# Changing a minibinder against an ECF sigma factor

The target was an RNA polymerase sigma-70 factor of the ECF subfamily, from Chitinophagaceae.

Target sequence: MPPFWANNTKGTLLEQDNLMDERELLRKVSASDETAFTVLFNNYYPLLSTHVFRITRSMPETEEIVQDVFFKIWMSRESLFNVENFKPYLWVIAKNQALNSLKKKARERNNQKTWLKNEYKSVADTGDSQLIYHSLIDEAISKLPPQQQKVFLLSRREGLKQAEIAAQMDLTLSTIKKYIQLATEFISNYIRERYHLIIPPLLLASLFF

Starting minibinder, 68 residues: PDPERERRAEERAERFERFVRESGGELSEREKKYYRAAAELRRSTARFPLDAPGAPEFQARVILRVAR

Backbone model:
């Protein structure tokens, strides 16, 4: 049964062909096939560079992030066996590398709280952040209880604030806040366990609420 | 050849190496290997022009080499 927030269509024939070829490529990379890794890198280098450049506005930083991302993919290649949708997986890694870079710069500058806050916000706000995380987070949302799924739908689709969601669902604000806490913890854990990615629950909350 | 790119790569490589030195008690051996290899990756790829034919293939080969 498709999730209620998903479009009601399958991907295009080209997307289906890419998924089958790509799944085999990912399986080979997960088994340490170096030729397959080189193919995967070449396939995604232009797209990832374009995306990262929109975030950094810097070709030197873009090169560094793209290299770090694919280096991390190779070093954690066993995780690729479980990856169903590589593009969202890849984009989450790229965002995490940007956030890690901000944390390292903050440590080296010592106590620049304002700088770190502004850089973190800039990375989180680049492009449509929900589209970047779309497939991984949607997969996790589909595993939530229906009432918790509805909280995310009302926030995303209708832009309702938490008090408005509570009123529409005939629940207390306290209950909505509890649902958000439980749901973001579940989503974070689901993605960590399945994909070995760390997305903090507070970041998930900031993307939707 | 771009001396600024090589200087930036050296700065980044030293940041990785410094992070390992300062945090080494909290890092596993796998994590230490990761950051040291990342430093070598920065130094190795900085000498190769980004716009040369085969630049992505070169970067992939360097990644594979430093990961060994």
């Amino acid at each position: 049964m498709p999730p209620f927030w998903a479009n009601n269509t399958k991907g295009t024939l080209l997307e289906q062909d890419n998924l089958m070829d790509e799944r085999e490529l990912l399986r080979k990379v997960s088994a340490s096939d170096e030729t397959a890794f080189t193919v995967l890198f070449n396939n995604y280098y232009p797209l990832l560079s374009t995306h990262v450049f929109r975030i950094t506005r810097s070709m030197p930083e873009t090169e560094e992030i793209v290299q770090d991302v694919f280096f991390k993919i190779w070093m954690s290649r066993e995780s690729l066996f479980n990856v169903e949708n590589f593009k969202p997986y890849l984009w989450v890694i790229a965002k995490n590398q940007a956030l890690n870079s901000l944390k390292k710069k903050a440590r080296e500058r010592n106590n620049q709280k304002t700088w770190l806050k502004n850089e973190y916000k800039s990375v989180a706000d680049t492009g449509d952040s929900q589209l970047i995380y779309h497939s991984l987070i949607d997969e996790a949302i589909s595993k939530l209880p229906p009432q918790q799924q509805k909280v995310f739908l009302l926030s995303r689709r209708e832009g309702l604030k938490q008090a408005e969601i509570a009123a529409q669902m005939d629940l207390t604000l306290s209950t909505i806040k509890k649902y958000i806490q439980l749901a973001t913890e579940f989503i974070s854990n689901y993605i960590r366990e399945r994909y070995h990615l760390i997305i903090p629950p507070l970041l998930l909350a900031s993307l939707f609420f | 050849p771009d001396p600024e790119r090589e200087r930036r790569a050296e700065e980044r490589a030293e940041r990785f190496e410094r992070f390992v030195r300062e945090s080494g008690g909290e890092l596993s051996e796998r994590e230490k290997k990761y950051y040291r290899a990342a430093a070598e990756l920065r130094r190795s790829t900085a000498r190769f022009p980004l716009d040369a034919p085969g630049a992505p293939e070169f970067q992939a080969r360097v990644i594979l080499r430093v990961a060994r």

The site was helical. Binder helices 2 and 3 covered a hydrophobic patch of target Phe37, Phe41, Tyr45, Phe70, Phe71, Trp74 and Met75, while binder arginines met the target's acidic Glu63, Glu64 and Asp68. None of these binders was made or assayed; all structures and outcomes were computed.

## Candidate 1: D51S + Q59L

Owing to D51S + Q59L, the complex was predicted to strengthen, and this became the running best. In binder helix 3, Gln59 had hydrogen-bonded to target Tyr45 and Gln67. Leucine gave up those bonds and lay against both residues and Phe41, in a shifted pose. Binder loop position 51 made no lasting contact before or after. A nonpolar side chain plausibly suited the aromatic patch, although the two changes were not separated.

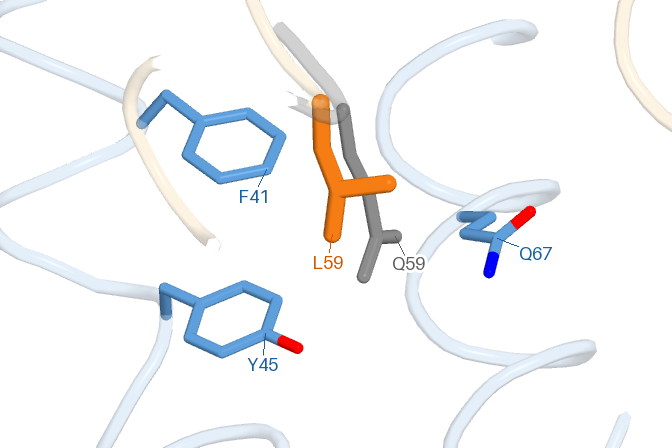
Q59L beside target Phe41, Tyr45 and Gln67 (blue), with the old side chain (gray) overlaid on the pose of the new one (orange). The close-ups each come from a single predicted structure, whose polar contacts are dashed; a bond that most other predictions lack is treated as absent in the text.

## Candidate 2: R8K

Once R8K was made, the predicted interaction was about the same as in the running best, which was kept. Arg8 in binder helix 1 had formed a salt bridge with target Glu64, whereas lysine found no regular partner. Either the bridge mattered little, or new helix 1 contacts with target Trp115 and Leu116 compensated.

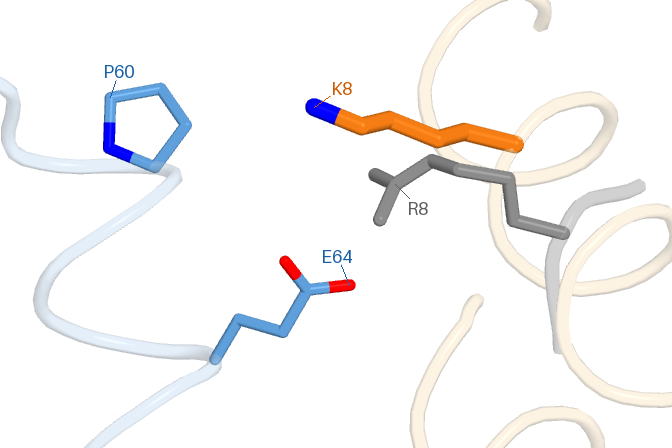
R8K with target Pro60 and Glu64.

## Candidate 3: R15E

The verdict on R15E was stabilizing for predicted binding, and the change was carried forward. Arg15 in binder helix 1 had sat near target Lys104, putting two positive charges together. Glutamate made no persistent contact in this model, so the gain probably came from relieving that repulsion.

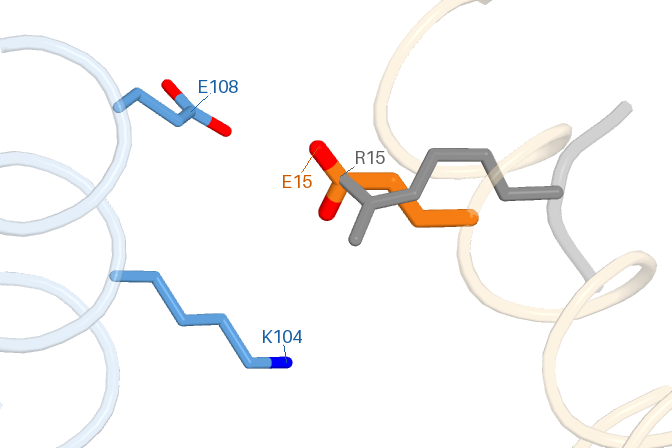
R15E with target Lys104 and Glu108.

## Candidate 4: L64I

The modelled interaction between the target and the L64I variant was essentially unaffected, and leucine stayed. At this position in binder helix 3, both isomers rested against target Glu34, Phe37 and Trp74. The patch apparently tolerated different branching at the same size and hydrophobicity.

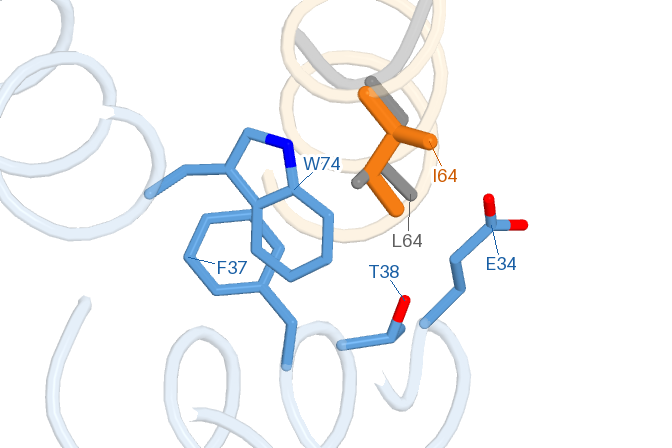
L64I among target Glu34, Phe37, Thr38 and Trp74.

## Candidate 5: R5K + E31W

Summed up briefly, the prediction for R5K + E31W was far worse, and the pair was dropped. Binder Arg5 in helix 1 had paired with target Glu63, and binder Glu31 in helix 2 with target Arg192. The variant could not be placed reliably on the target, leaving its contacts unknown. Lysine kept a charge and tryptophan traded one for bulk, but neither could be blamed alone.

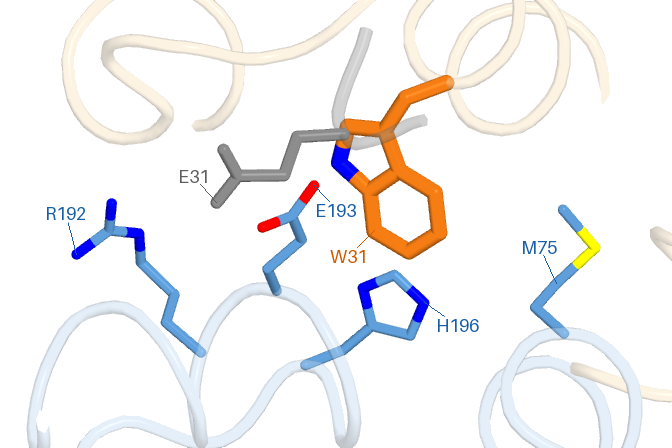
E31W overlaid on the earlier design's pose, with target Met75, Arg192, Glu193 and His196.

## Candidate 6: R8N + L50Q

Owing to R8N + L50Q, the modelled complex weakened, so the running best stood. The short, uncharged Asn8 of the binder lost arginine's contacts with target Pro60 and Glu64. In the binder loop, Gln50 still touched target Glu63 but lacked Leu50's backbone hydrogen bond to target Tyr45. Either loss could have contributed.

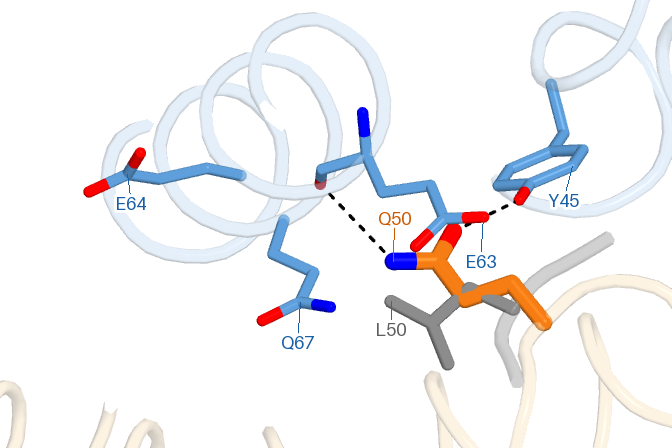
L50Q with target Tyr45, Glu63, Glu64 and Gln67.

## Candidate 7: L59K

Once L59K was made, the predicted interaction was undermined, and leucine was retained. Binder Lys59 still lay against target Phe41 and added a hydrogen bond to target Gln67. That bond probably did not repay the cost of partly removing a charged group from water beside an aromatic surface.

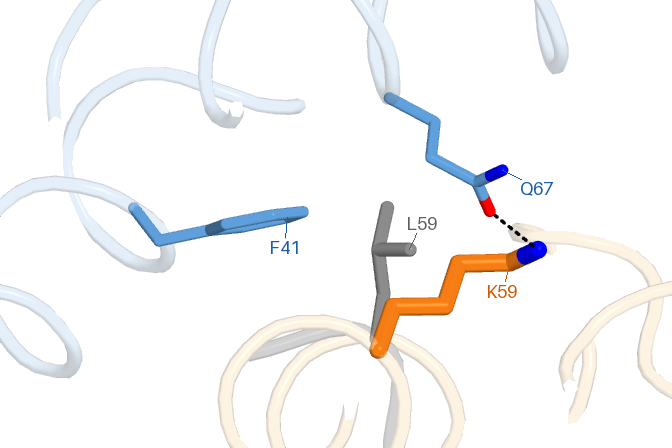
L59K beside target Phe41 and Gln67.

## Candidate 8: R30Q + A55S

The computed verdict on R30Q + A55S was strongly destabilizing, and neither change was kept. Arg30 in binder helix 2 had formed a salt bridge with target Glu78 and hydrogen bonds to the target backbone at Met75 and Glu193. Glutamine, shorter and neutral, held none of these. In binder helix 3, Ser55 lost alanine's glancing contact with target Tyr45. Losing the arginine seemed the likelier cause, though it was not tested alone.

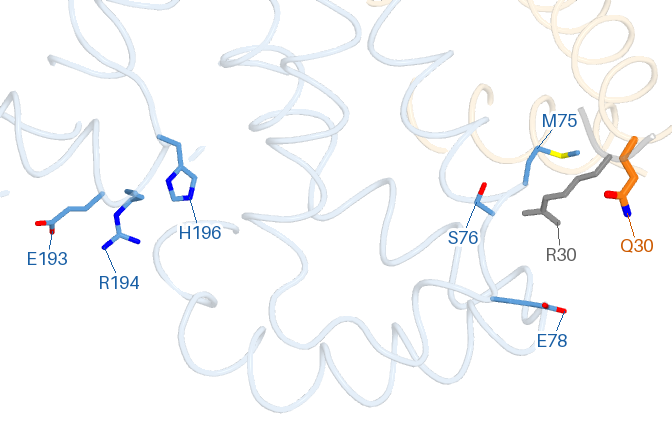
R30Q with target residues including Met75, Glu78 and Glu193.

## Candidate 9: L50R

The predicted interaction between the target and the L50R variant suffered, and the change was discarded. Binder Arg50 formed a salt bridge with target Glu63, but leucine's packing there and its backbone hydrogen bond to target Tyr45 disappeared. A close fit of the loop may have been worth more than an added charge pair.

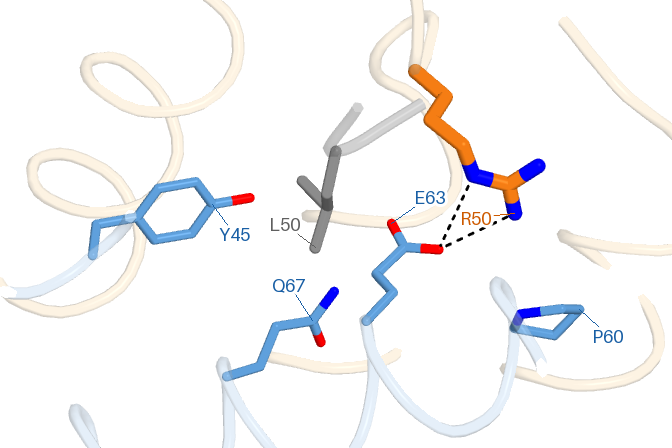
L50R with target Tyr45, Pro60, Glu63 and Gln67.

## Candidate 10: R42N + A55G

In a word, the prediction for R42N + A55G was better, and it became the running best. Arg42 in binder helix 2 had bridged target Glu64 and Asp68; asparagine hydrogen-bonded to target Gln67 instead. Binder Gly55 gave up a faint contact with target Tyr45.

The pose shifted, with binder Arg12 taking over target Asp68 and binder Phe16 settling against target Trp115 and Leu116. The smaller side chains may have allowed this rearrangement, but their separate shares were unknown.

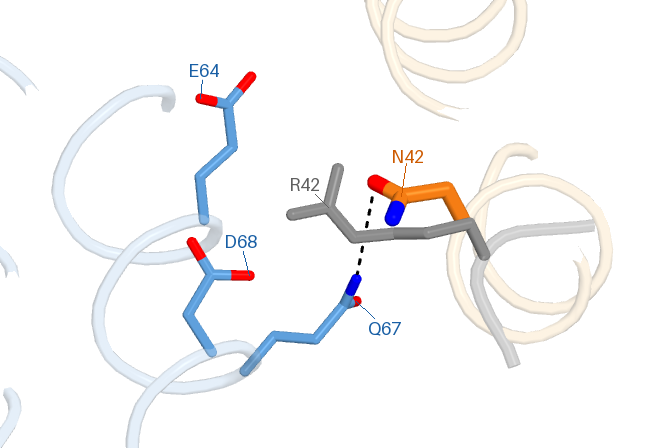
R42N with target Glu64, Gln67 and Asp68.

## Candidate 11: Y34R + L59Q

Owing to Y34R + L59Q, the complex was predicted to weaken sharply, and the running best was unchanged. Tyr34 in binder helix 2 had touched target Phe71, Met75, Glu119 and Tyr120 and hydrogen-bonded to the Glu119 backbone. Arginine kept only Phe71 and Met75. Binder Gln59 merely grazed target Phe41 and Gln67, where leucine had packed. Both changes loosened contacts with aromatic residues, and both may have cost something.

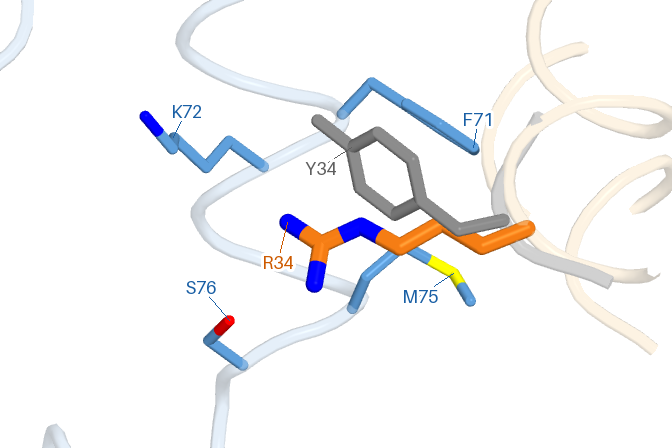
Y34R with target Phe71, Lys72, Met75 and Ser76, the old binder overlaid on the new pose.

## Candidate 12: R12Y + F19V

Once R12Y + F19V was introduced, the modelled interaction was undermined, and the pair was set aside. In binder helix 1, Tyr12 exchanged arginine's salt bridge with target Asp68 for packing and a hydrogen bond at target Glu64. The smaller binder Val19 no longer reached target Lys113, Leu116 or Lys117. The lost charge, the lost ring or both could have been responsible.

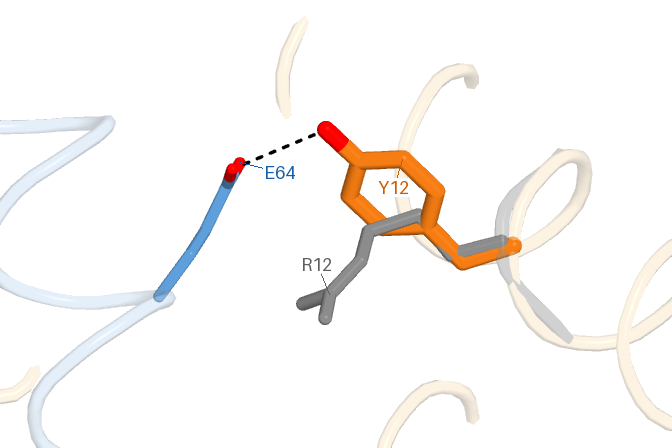
R12Y beside target Glu64, with the old binder superposed on the new pose.

## Candidate 13: L50Q

The verdict on L50Q alone was neutral for predicted binding, so leucine stayed. Binder Gln50 preserved the packing and backbone hydrogen bond at target Glu63, lost target Val66, and added hydrogen bonds to target Tyr45 and the Glu63 backbone. These polar contacts may have offset the lost packing. Because the pose had shifted since candidate 6, this did not establish R8N as the cause of that decline.

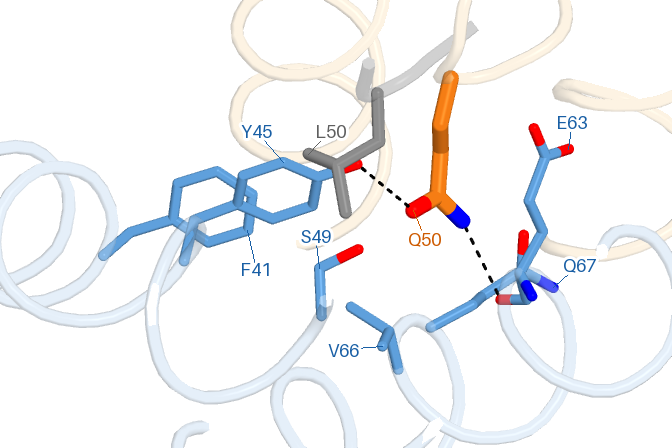
L50Q with target residues including Tyr45, Glu63 and Val66.

## Candidate 14: A38L + P49G

The computed interaction between the target and the A38L + P49G variant suffered badly, and both changes were rejected. Position 38 in binder helix 2 touched target Phe71 as either residue, while Gly49 in the binder loop lost only proline's marginal contact with target Glu63. These contacts did not explain so large a drop. Crowding by leucine or a more flexible loop were possible causes.

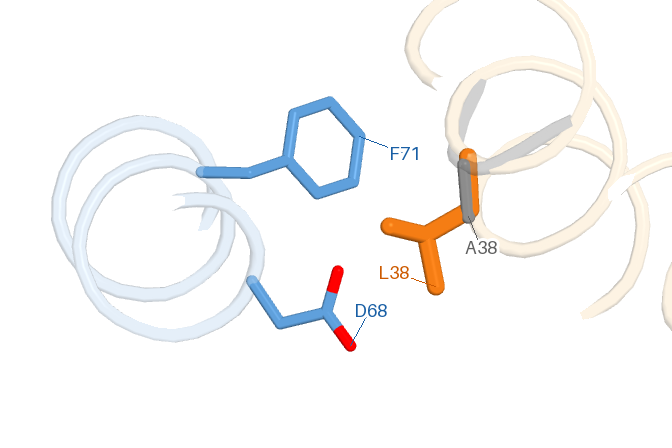
A38L with target Asp68 and Phe71, the old binder overlaid on the new pose.

## Candidate 15: R12E

In a word, R12E was predicted to be worse, and arginine remained. Reversing the charge at binder position 12 removed the salt bridge to target Asp68 and placed a carboxylate near target Glu64. A new bridge to target Lys104 apparently did not compensate.

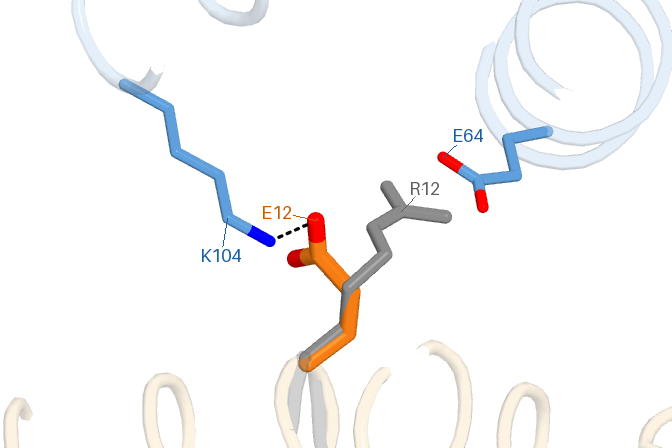
R12E with target Glu64 and Lys104, the old binder superposed on the new pose.

## Candidate 16: F19W + Y34W

Owing to F19W + Y34W, the predicted complex weakened, and neither change was adopted. Binder Trp19 lost phenylalanine's contacts with target Lys113, Leu116 and Lys117. Binder Trp34 kept target Phe71 and Met75 and added Lys72, but let go of Glu119 and Tyr120. Aromatic character alone seemed insufficient, with the larger ring perhaps fitting poorly at one or both positions.

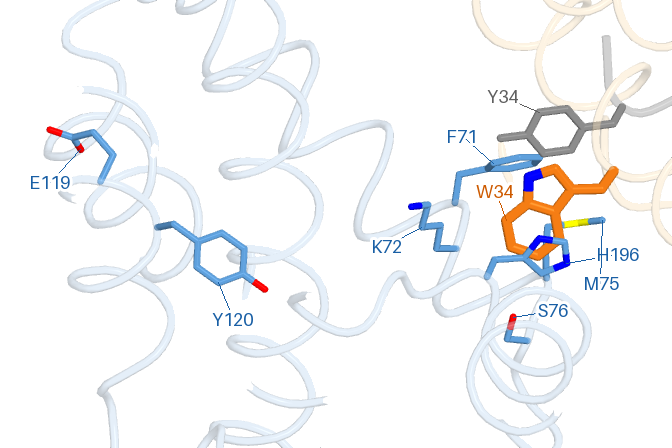
Y34W with target residues including Phe71, Lys72, Met75, Glu119 and Tyr120.

## Candidate 17: R5V + L64W

Once R5V + L64W was introduced, the predicted interaction was severely undermined, leaving the running best in place. Binder Val5 could not replace arginine's salt bridge to target Glu63. Binder Trp64 still touched target Glu34 and Trp74 but lost Phe37, and the pose moved. The missing charge and the extra bulk were both plausible causes.

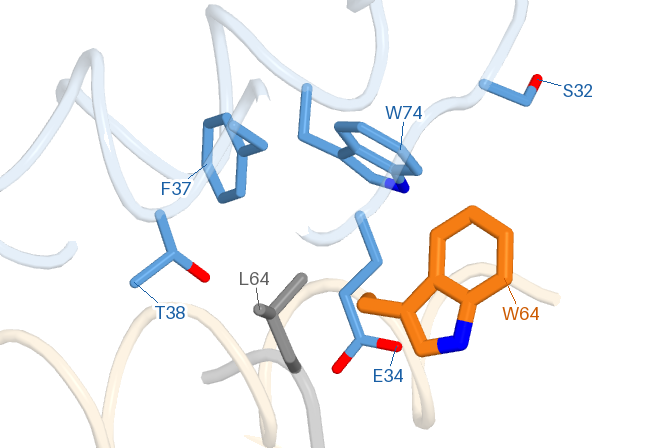
L64W with target residues including Glu34, Phe37 and Trp74.

## Candidate 18: E26Q + E31M

The verdict on E26Q + E31M was neutral for modelled binding, and the pair was not carried forward. Gln26 in binder helix 1 lost a salt bridge to target Lys113. In binder helix 2, Met31 touched target Glu193, whereas glutamate had touched target Tyr120. Neither original contact appeared essential.

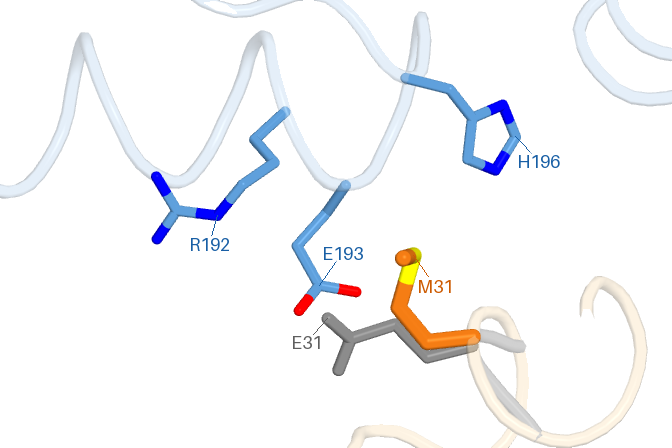
E31M with target Arg192, Glu193 and His196, the old binder overlaid on the new pose.

## The final design

The overall best was candidate 10, carrying R15E + R42N + D51S + A55G + Q59L. It was predicted to bind far better than the starting design, with a confidently modelled interface.

Final sequence: PDPERERRAEERAEEFERFVRESGGELSEREKKYYRAAAELNRSTARFPLSAPGGPEFLARVILRVAR

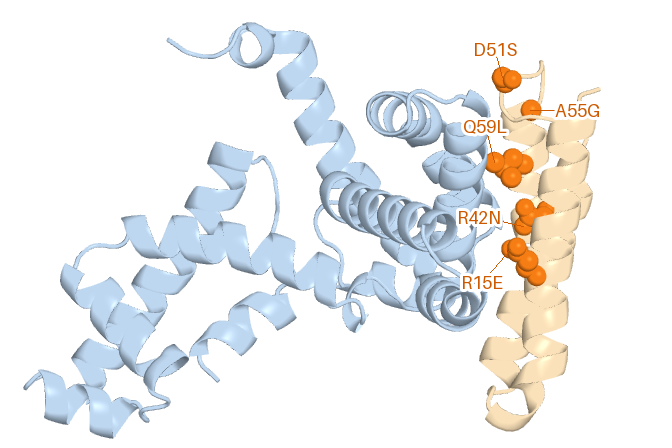
The final complex, with the target in pale blue, the binder in pale orange and side chains that differ from the start as orange spheres.

## What the predictions favored

The predictions favored a hydrophobic binder face over the target's aromatic patch. Binder Ala37, Ala38, Leu41 and Val66 surrounded target Phe71, while binder Pro56, Leu59, Ala60, Ile63 and Leu64 covered target Phe37, Phe41, Tyr45, Phe70 and Trp74. On the binder, leucine did best among the residues tried at 59, and 64 accepted leucine or isoleucine. Loop position 50 accepted leucine or, in the final pose, glutamine.

Around that core, they favored locally matched charges: binder Arg12 by target Asp68, but binder Glu15 by target Lys104. Changes made in pairs gave less direct support for binder Arg5 and Arg30 facing target acids, Asn42 bonding to target Gln67, and Tyr34 reaching from target Phe71 to Tyr120. Binder Phe16 and Phe19 lay along the target helix around Leu116, although some of those contacts also vanished in neutral candidates.

The clearest binder choices to avoid were lysine at 59, arginine at 15 or 50, and glutamate at 12. Larger side chains at 19, 31, 34, 38 and 64, and glycine at 49, were suspect only as members of unfavorable pairs. A new hydrogen bond or salt bridge did not by itself improve predicted binding when it came with a misplaced charge or lost packing.